A proline sat just after a glutamate, in a loop near the end of our target's chain, placing a rigid, nonpolar ring right beside a negative charge. The target was a DUF1488 family protein from Comamonas, and its intended partner was a helical minibinder of 90 residues.

Here was the target: MDQMDAGATYAMSPRRVVFEYQANNEARSAAISGDALERLTGAKDLAGAQQSLEAYRAHWQEIHGLAATKHDQGQEPVVIRVGDIPAS

And here was the starting design: SNSEAVEIFIKRLNIFTLKFIAIAILEGLGEKDPIKMVNKIAEKNGEKLLKLVKEAAKTAKKKGKSLDEIQEEIYKIVKERVREAYKKAQ

This is the structural model for those sequences.
Amino acid sequence: MDQMDAGATYAMSPRRVVFEYQANNEARSAAISGDALERLTGAKDLAGAQQSLEAYRAHWQEIHGLAATKHDQGQEPVVIRVGDIPAS
Amino acid sequence: SNSEAVEIFIKRLNIFTLKFIAIAILEGLGEKDPIKMVNKIAEKNGEKLLKLVKEAAKTAKKKGKSLDEIQEEIYKIVKERVREAYKKAQ
């Protein structure tokens, strides 16, 4: 059973949120880049850890779904980049 | 707290964390397919690097360094080792 990762971490170089998600009773790791997170959420400038983690937490189900899709496509490691987010 | 955040960070350090950092480094070096390249490098280098990085992080934690300081130290170690491995892989 999947859930929001309360232990998700923010890091610089590059800007990203690293999280764990559950699939088939296995914990898996993935990351979403800062610019992908901005595009996904509509935020213009996620400055730093607090805003980035809040954005992840607010959209965790969609983010975990994207990670699962990329895993099913054979990507390892799973990295959600801005190109993975549809332009609006 | 800082101590709790550091503990979680160290517990979650794994090959994935190192690969993510390495991808960014390879992109900065001009690599056209950084995900494929990082997986190639990690086949020979990944577990040794993980051990080295975990030891450095635990040492920095004992010295009372912040999470940001620990992350910077880890980044420097990974950067140096990825640059060396990339030269050999080309």

Every structure and every effect on binding that follows was computed, not measured. Each mutant was made from the running best and compared with it.

## Mutant 1: I21P and D68M

We began with I21P in the binder's helix 2 and D68M in helix 4. Neither old residue had contacts to report, because the starting design could not be placed reliably on the target. By the model's reckoning, this mutant was a far stronger binder, and it became the running best.

Binder P21 only grazed target R16, and M68 found no lasting partner. Proline may have reshaped helix 2, but the contacts did not explain the gain, and neither change could be credited alone.

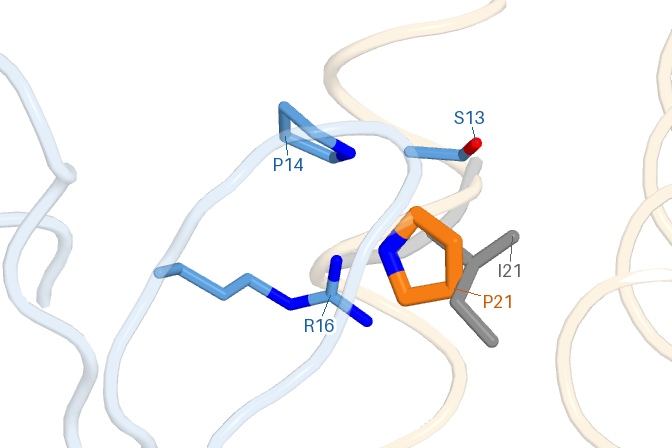
I21P beside target S13, P14 and R16, with the old side chain in gray, the new one in orange and the target's residues in blue. In every panel, a dashed line is a polar contact in that particular model; a bond that most other predictions lack is treated as absent in the text.

## Mutant 2: I35F

I35F enlarged a helix 3 residue that had rested against target Q75. With this change, predicted binding came out stronger than for the running best, so it was carried forward.

The phenylalanine kept Q75 and reached target P77 and V79, while binder K19 gained a salt bridge to target E76. The broad ring probably covered nonpolar parts of this loop that isoleucine could not reach.

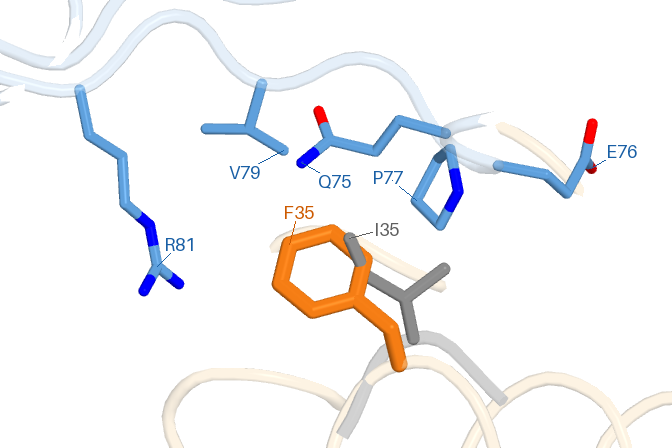
I35F with target Q75, E76, P77, V79 and R81.

## Mutant 3: R12E and L67Q

R12E in helix 1 came with L67Q in helix 4. Binder R12 had formed salt bridges with target D5 and E20 and a hydrogen bond to the backbone of G7, while L67 just brushed target Y10. This mutant was predicted to be a far worse binder than the running best.

E12 scarcely reached target T9, Q67 still brushed Y10, and binder I8, F20 and Q71 lost contacts. Putting a negative charge beside the acidic D5 and E20 was the likely cause, although the changes were not separated.

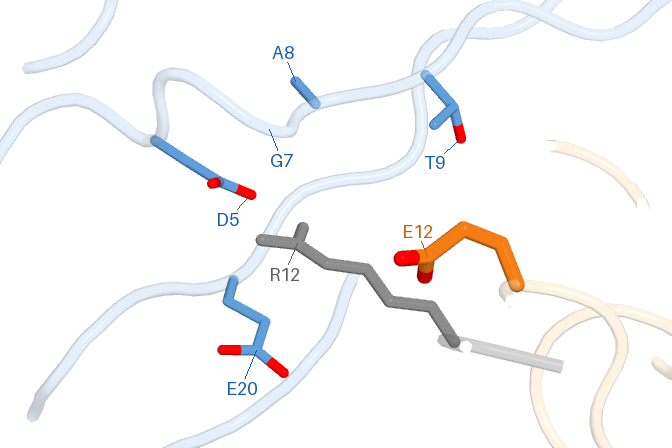
R12E with target D5, G7, T9 and E20.

## Mutant 4: K36D

K36D reversed a charge on helix 3, where the lysine had no regular contact with the target. So, this mutant versus the running best: they were predicted to bind about the same, and K36 stayed. The aspartate found no partner either, which presumably made the charge unimportant.

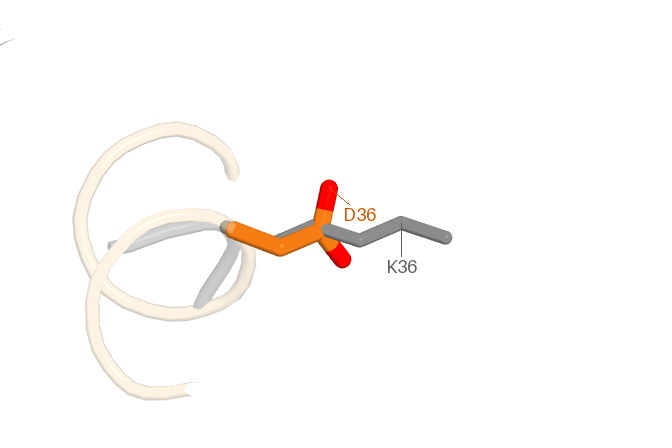
K36D, with no target residue near enough to draw.

## Mutant 5: V53G

V53G removed another helix 3 side chain that lay off the interface. If tested, the model suggested, it should come out level with the running best, and it was not kept. Glycine made no stable contact, and its tendency to loosen helices had no evident effect here.

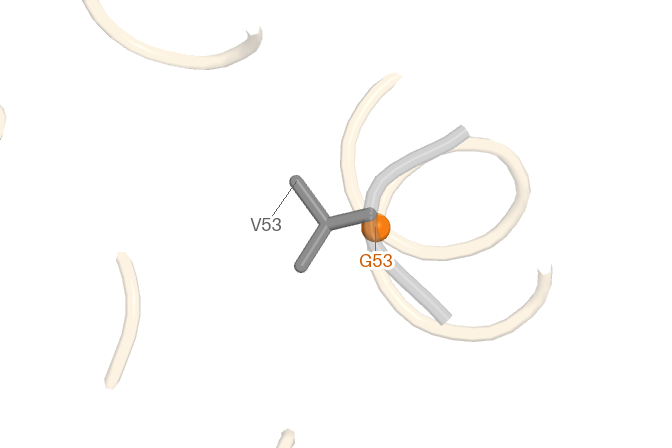
V53G, with no target residue close enough to show.

## Mutant 6: Q71L

Q71L replaced a helix 4 glutamine that had hydrogen-bonded to the backbone of target Y10 and M12 and leaned on A11. By the model's reckoning, this was a far weaker binder than the running best.

The mutant no longer had a dependable position on the target. Leucine was similar in size but had no amide, so hydrogen bonding to this stretch of backbone probably helped anchor the binder.

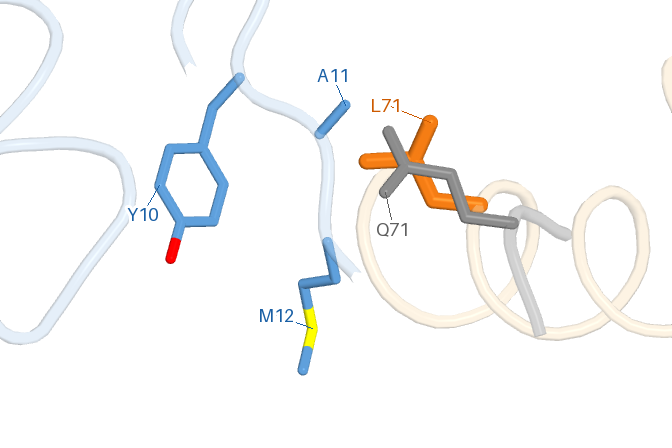
Q71L with target Y10, A11 and M12.

## Mutant 7: F16T

F16T put a small polar residue in helix 2, where phenylalanine had lain against target S29, E76 and P77. With F16T, computed binding came out stronger, and this mutant became the running best.

The threonine hydrogen-bonded to target E76. Binder N14 gained a hydrogen bond to target S29 and binder N39 settled against E76, although Q71 lost its bond to target M12. A small hydroxyl group may have suited this partly polar spot better than a bulky ring.

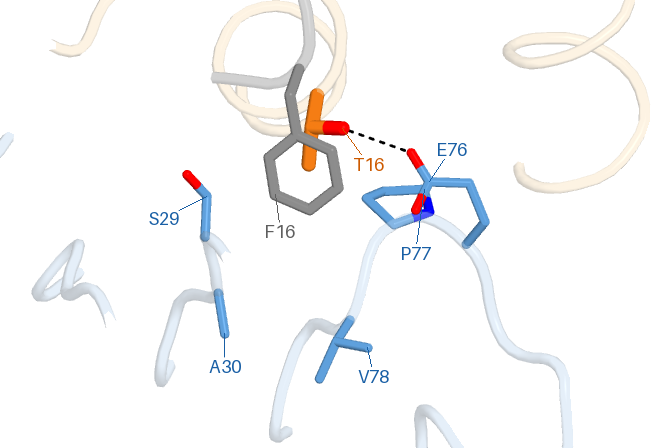
F16T with target S29, A30, E76 and P77.

## Mutant 8: F20I

F20I trimmed a helix 2 residue that had touched target R16, V18, A30, A31, P77 and V79. Against this target, the mutant was modelled as about as good a binder as the running best, which kept F20.

Isoleucine retained only R16, P77 and V79. Binder T16 and K19 gained packing on the target's loop, while F35 and N39 lost some. The interface apparently adjusted around a smaller hydrophobic residue.

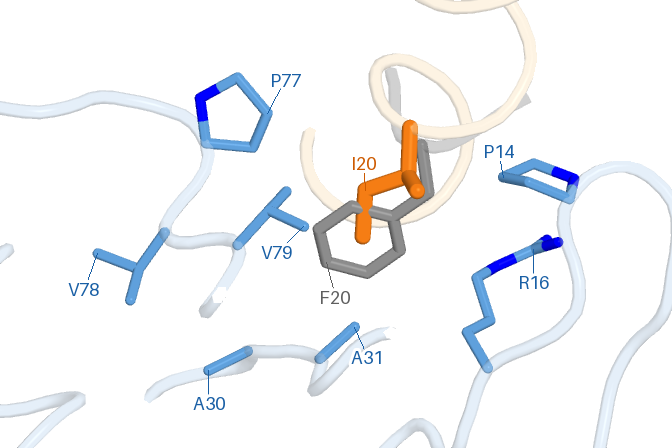
F20I with target R16, A30, A31, P77 and V79.

## Mutant 9: Y75F

Y75F took the hydroxyl off a helix 4 tyrosine that had rested on target S13. Set side by side, the mutant and the running best were expected to bind alike, and Y75 remained.

Phenylalanine still met S13, suggesting that the hydroxyl added little. Binder Q71 regained its bond to the backbone of target M12, without apparent benefit.

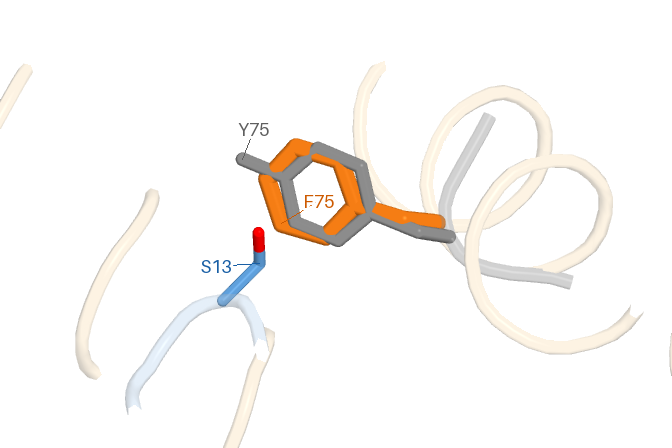
Y75F beside target S13.

## Mutant 10: R12I and L67V

R12I was paired with L67V. Binder R12 had bridged to target D5 and E20 and lain against G7, while L67 skimmed target T9. In a test, this mutant would be expected to finish behind the running best.

I12 made contact with target T9 and V18, and V67 had no regular partner. Binder T16 lost its bond to target E76 and F35 lost target V79, though Q71 regained target M12. Nonpolar packing seemed a poor substitute for the salt bridges, but L67V may have contributed.

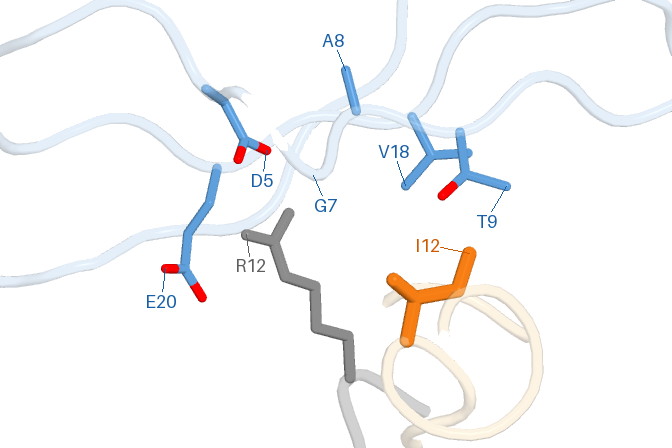
R12I with target D5, G7, T9, V18 and E20.

## Mutant 11: Y75T

Y75T removed the whole ring that had sat against target S13. By the model's reckoning, the mutant was as good a binder as the running best, and it was set aside. Threonine hardly reached S13, so that contact probably contributed little.

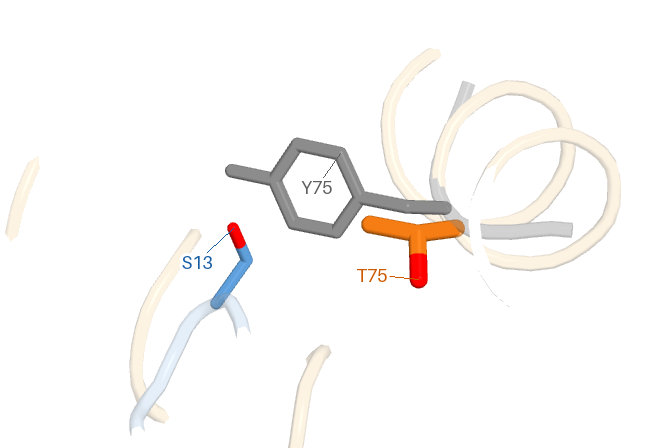
Y75T beside target S13.

## Mutant 12: E27M

E27M replaced a helix 2 glutamate that had formed a salt bridge with target R81. With E27M, predicted binding came out about equal to the running best, and E27 stayed.

Methionine made no lasting contact. The lost bridge may have been worth little, as often happens when water competes for both charges.

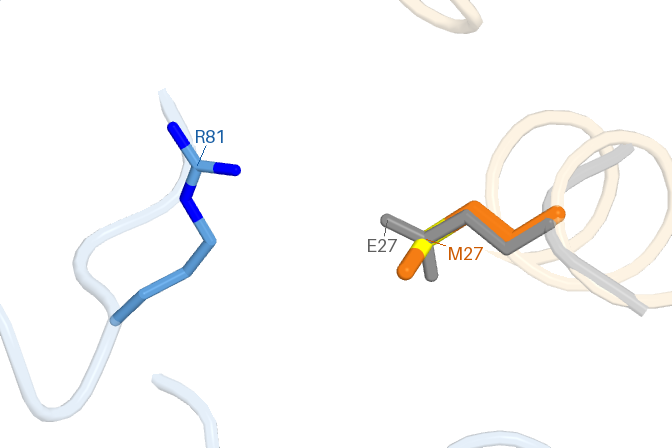
E27M beside target R81.

## Mutant 13: I8K and F35I

I8K in helix 1 came with the reversion F35I. Binder I8 had lain on target G7, and F35 across target Q75, P77, V79 and R81. This mutant was computed to be a worse binder than the running best.

K8 only grazed target A6 and T9, and I35 held just Q75. Binder N14, T16 and K19 lost their polar links to target S29 and E76. Losing the ring was a plausible cause, given the earlier result for I35F, though the lysine may have shared the blame.

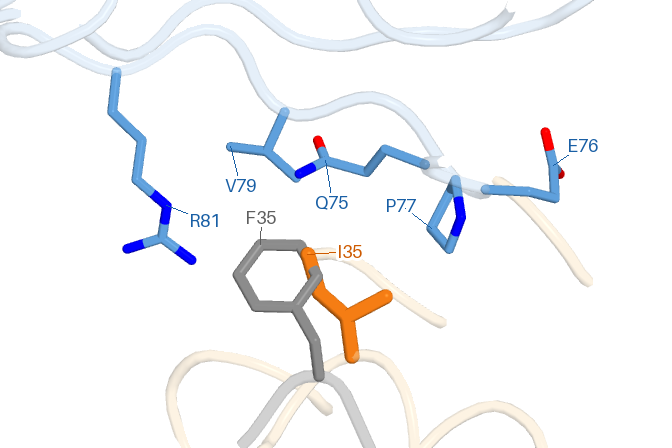
F35I with target Q75, E76, P77, V79 and R81.

## Mutant 14: P21W

P21W put a large ring where the helix 2 proline had lightly touched target S13, P14 and R16. So, P21W versus the running best: predicted binding was about the same, and proline stayed.

Tryptophan hydrogen-bonded to the backbone of target M12 and pressed against S13 and R16. The added contacts brought no clear gain, but evidently proline was not essential at this stage.

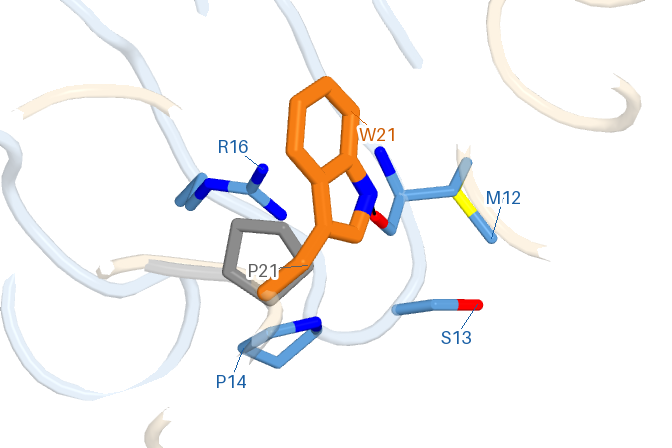
P21W with target M12, S13, P14 and R16.

## Mutant 15: F20E and Q71R

F20E and Q71R arrived together. Binder F20 had covered the largely nonpolar patch around target V18, A30, A31, P77 and V79, while Q71 bonded to the backbone of target Y10 and touched A11. If tested, the prediction said, this mutant should fall far behind the running best.

No reliable binding arrangement remained. Glutamate probably paid for bringing charge onto a hydrophobic surface, and arginine may not have fitted where glutamine had. Either change might have been enough.

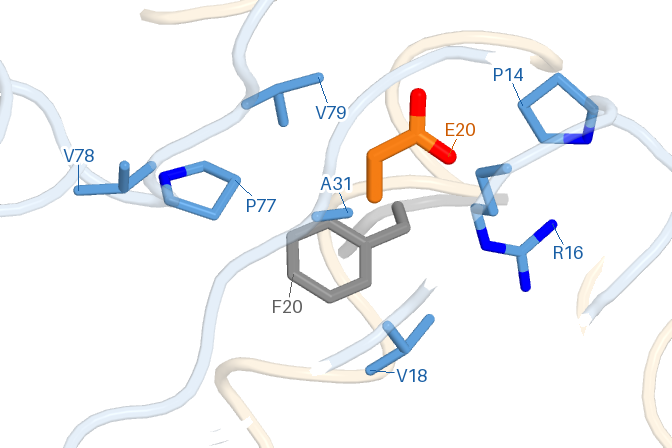
F20E, with the mutant laid onto the earlier design's pose, among target R16, V18, A31, P77 and V79.

## Mutant 16: K19P and N39Y

K19P in helix 2 accompanied N39Y in helix 3. Binder K19 had formed a salt bridge with target E76 and touched P77, while N39 lay against E76 and bonded to its backbone. By the model's reckoning, this was a far weaker binder than the running best.

Y39 preserved the asparagine's contacts, and P19 still touched P77. But the salt bridge vanished, along with the hydrogen bonds from binder N14 and T16. Lost charge and a helix distorted by proline were plausible causes, although the tyrosine's bulk could not be excluded.

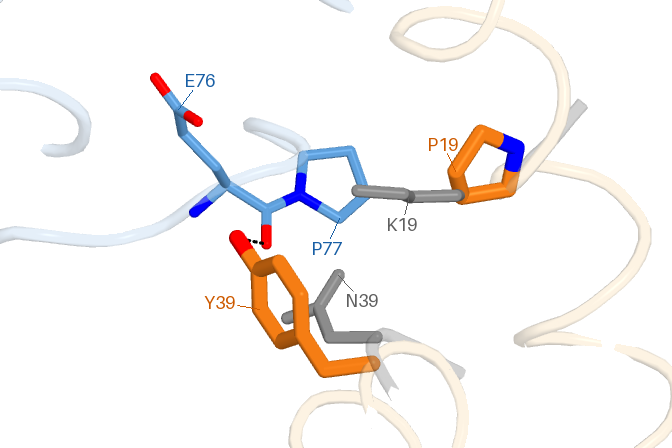
N39Y and K19P with target E76 and P77.

## Mutant 17: E27Q

E27Q neutralized the glutamate that had paired with target R81. With this change, modelled binding came out about equal to the running best, and it was not adopted. Glutamine had no stable partner, again suggesting that this bridge was dispensable.

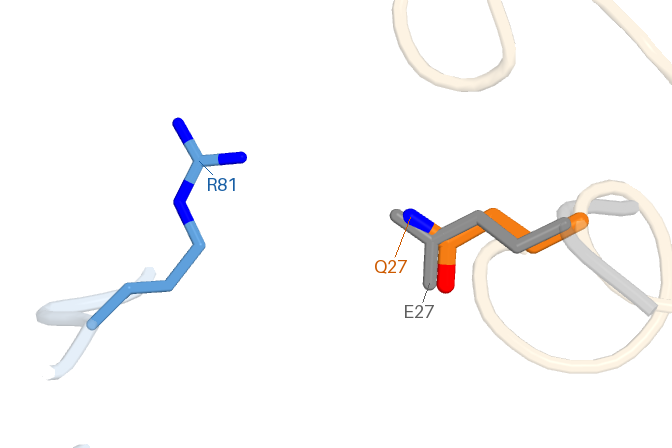
E27Q beside target R81.

## Mutant 18: R12L and E27R

R12L and E27R altered the binder's partner for target D5 and E20 and its partner for target R81, respectively. The mutant was predicted to be a far worse binder than the running best.

It could not be placed on the target with any certainty. Losing R12 fitted the earlier pattern, and although position 27 had tolerated neutral residues, an arginine there might have repelled R81.

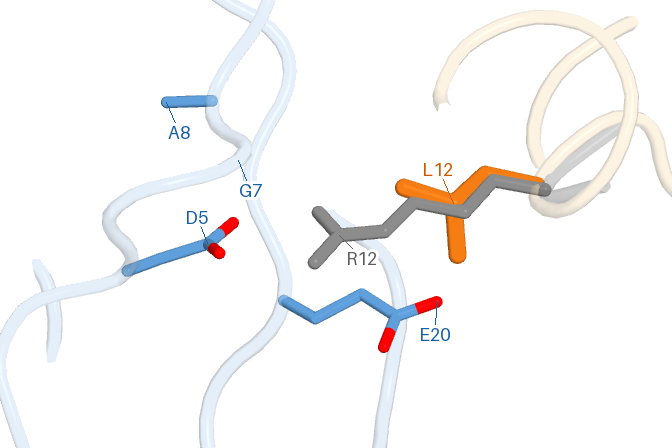
R12L, with the mutant laid onto the earlier design's pose, near target D5, G7, A8 and E20.

## Mutant 19: L67N

L67N replaced the helix 4 leucine that had just brushed target T9. Head to head, the mutant and the running best were predicted to bind about the same, and L67 stayed.

Asparagine made no lasting contact. Binder N14 and T16 lost their hydrogen bonds, and N39 its packing on target E76. Losing those bonds was therefore unlikely, by itself, to explain the earlier setbacks.

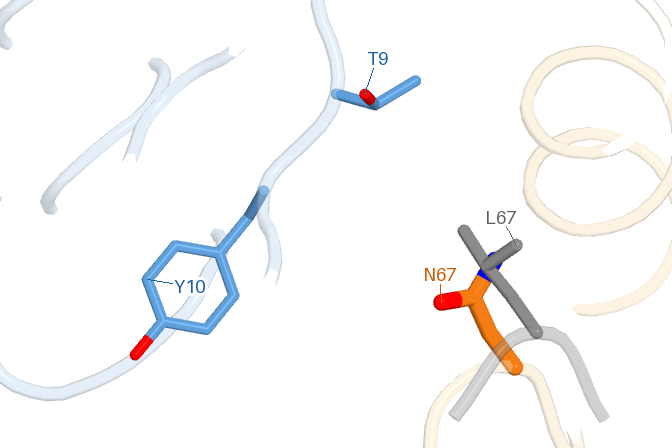
L67N with target T9 and Y10.

## What this target wanted

The overall best was mutant 7, which carried I21P, D68M, I35F and F16T. It had a confidently modelled interface and was predicted to bind far better than the start.

Here was its sequence: SNSEAVEIFIKRLNITTLKFPAIAILEGLGEKDPFKMVNKIAEKNGEKLLKLVKEAAKTAKKKGKSLMEIQEEIYKIVKERVREAYKKAQ

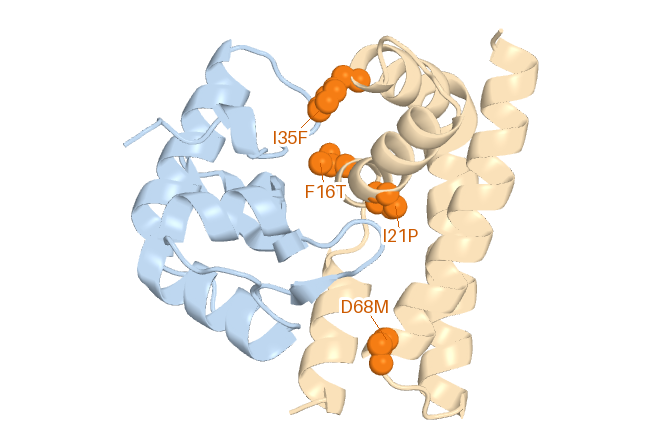
The whole final complex, with the target in pale blue, the binder in pale orange and the side chains that differ from the start as orange spheres.

The large early gain from I21P with D68M remained unexplained, but elsewhere the predictions had clearer preferences. They favored arginine at binder position 12, facing target D5 and E20, although it was only ever replaced alongside another change. They also favored glutamine at 71, hydrogen-bonded to the backbone of target Y10.

Around the target's E76 and P77, they favored an aromatic ring at binder position 35, a hydrophobic residue at 20, where phenylalanine and isoleucine both served, and a small polar residue at 16. Lysine at 19, paired with target E76, probably helped too. Binder positions 21, 27, 36, 53, 67 and 75 tolerated the single changes tried.

What the predictions argued against was an acidic or nonpolar residue at binder position 12, the loss of the amide at 71 and, less certainly, a negative charge at 20 or proline at 19. The binder they favored covered the target's P77 and V79 with hydrophobic side chains, met its acidic residues with positive charge and offered its backbone a hydrogen bond.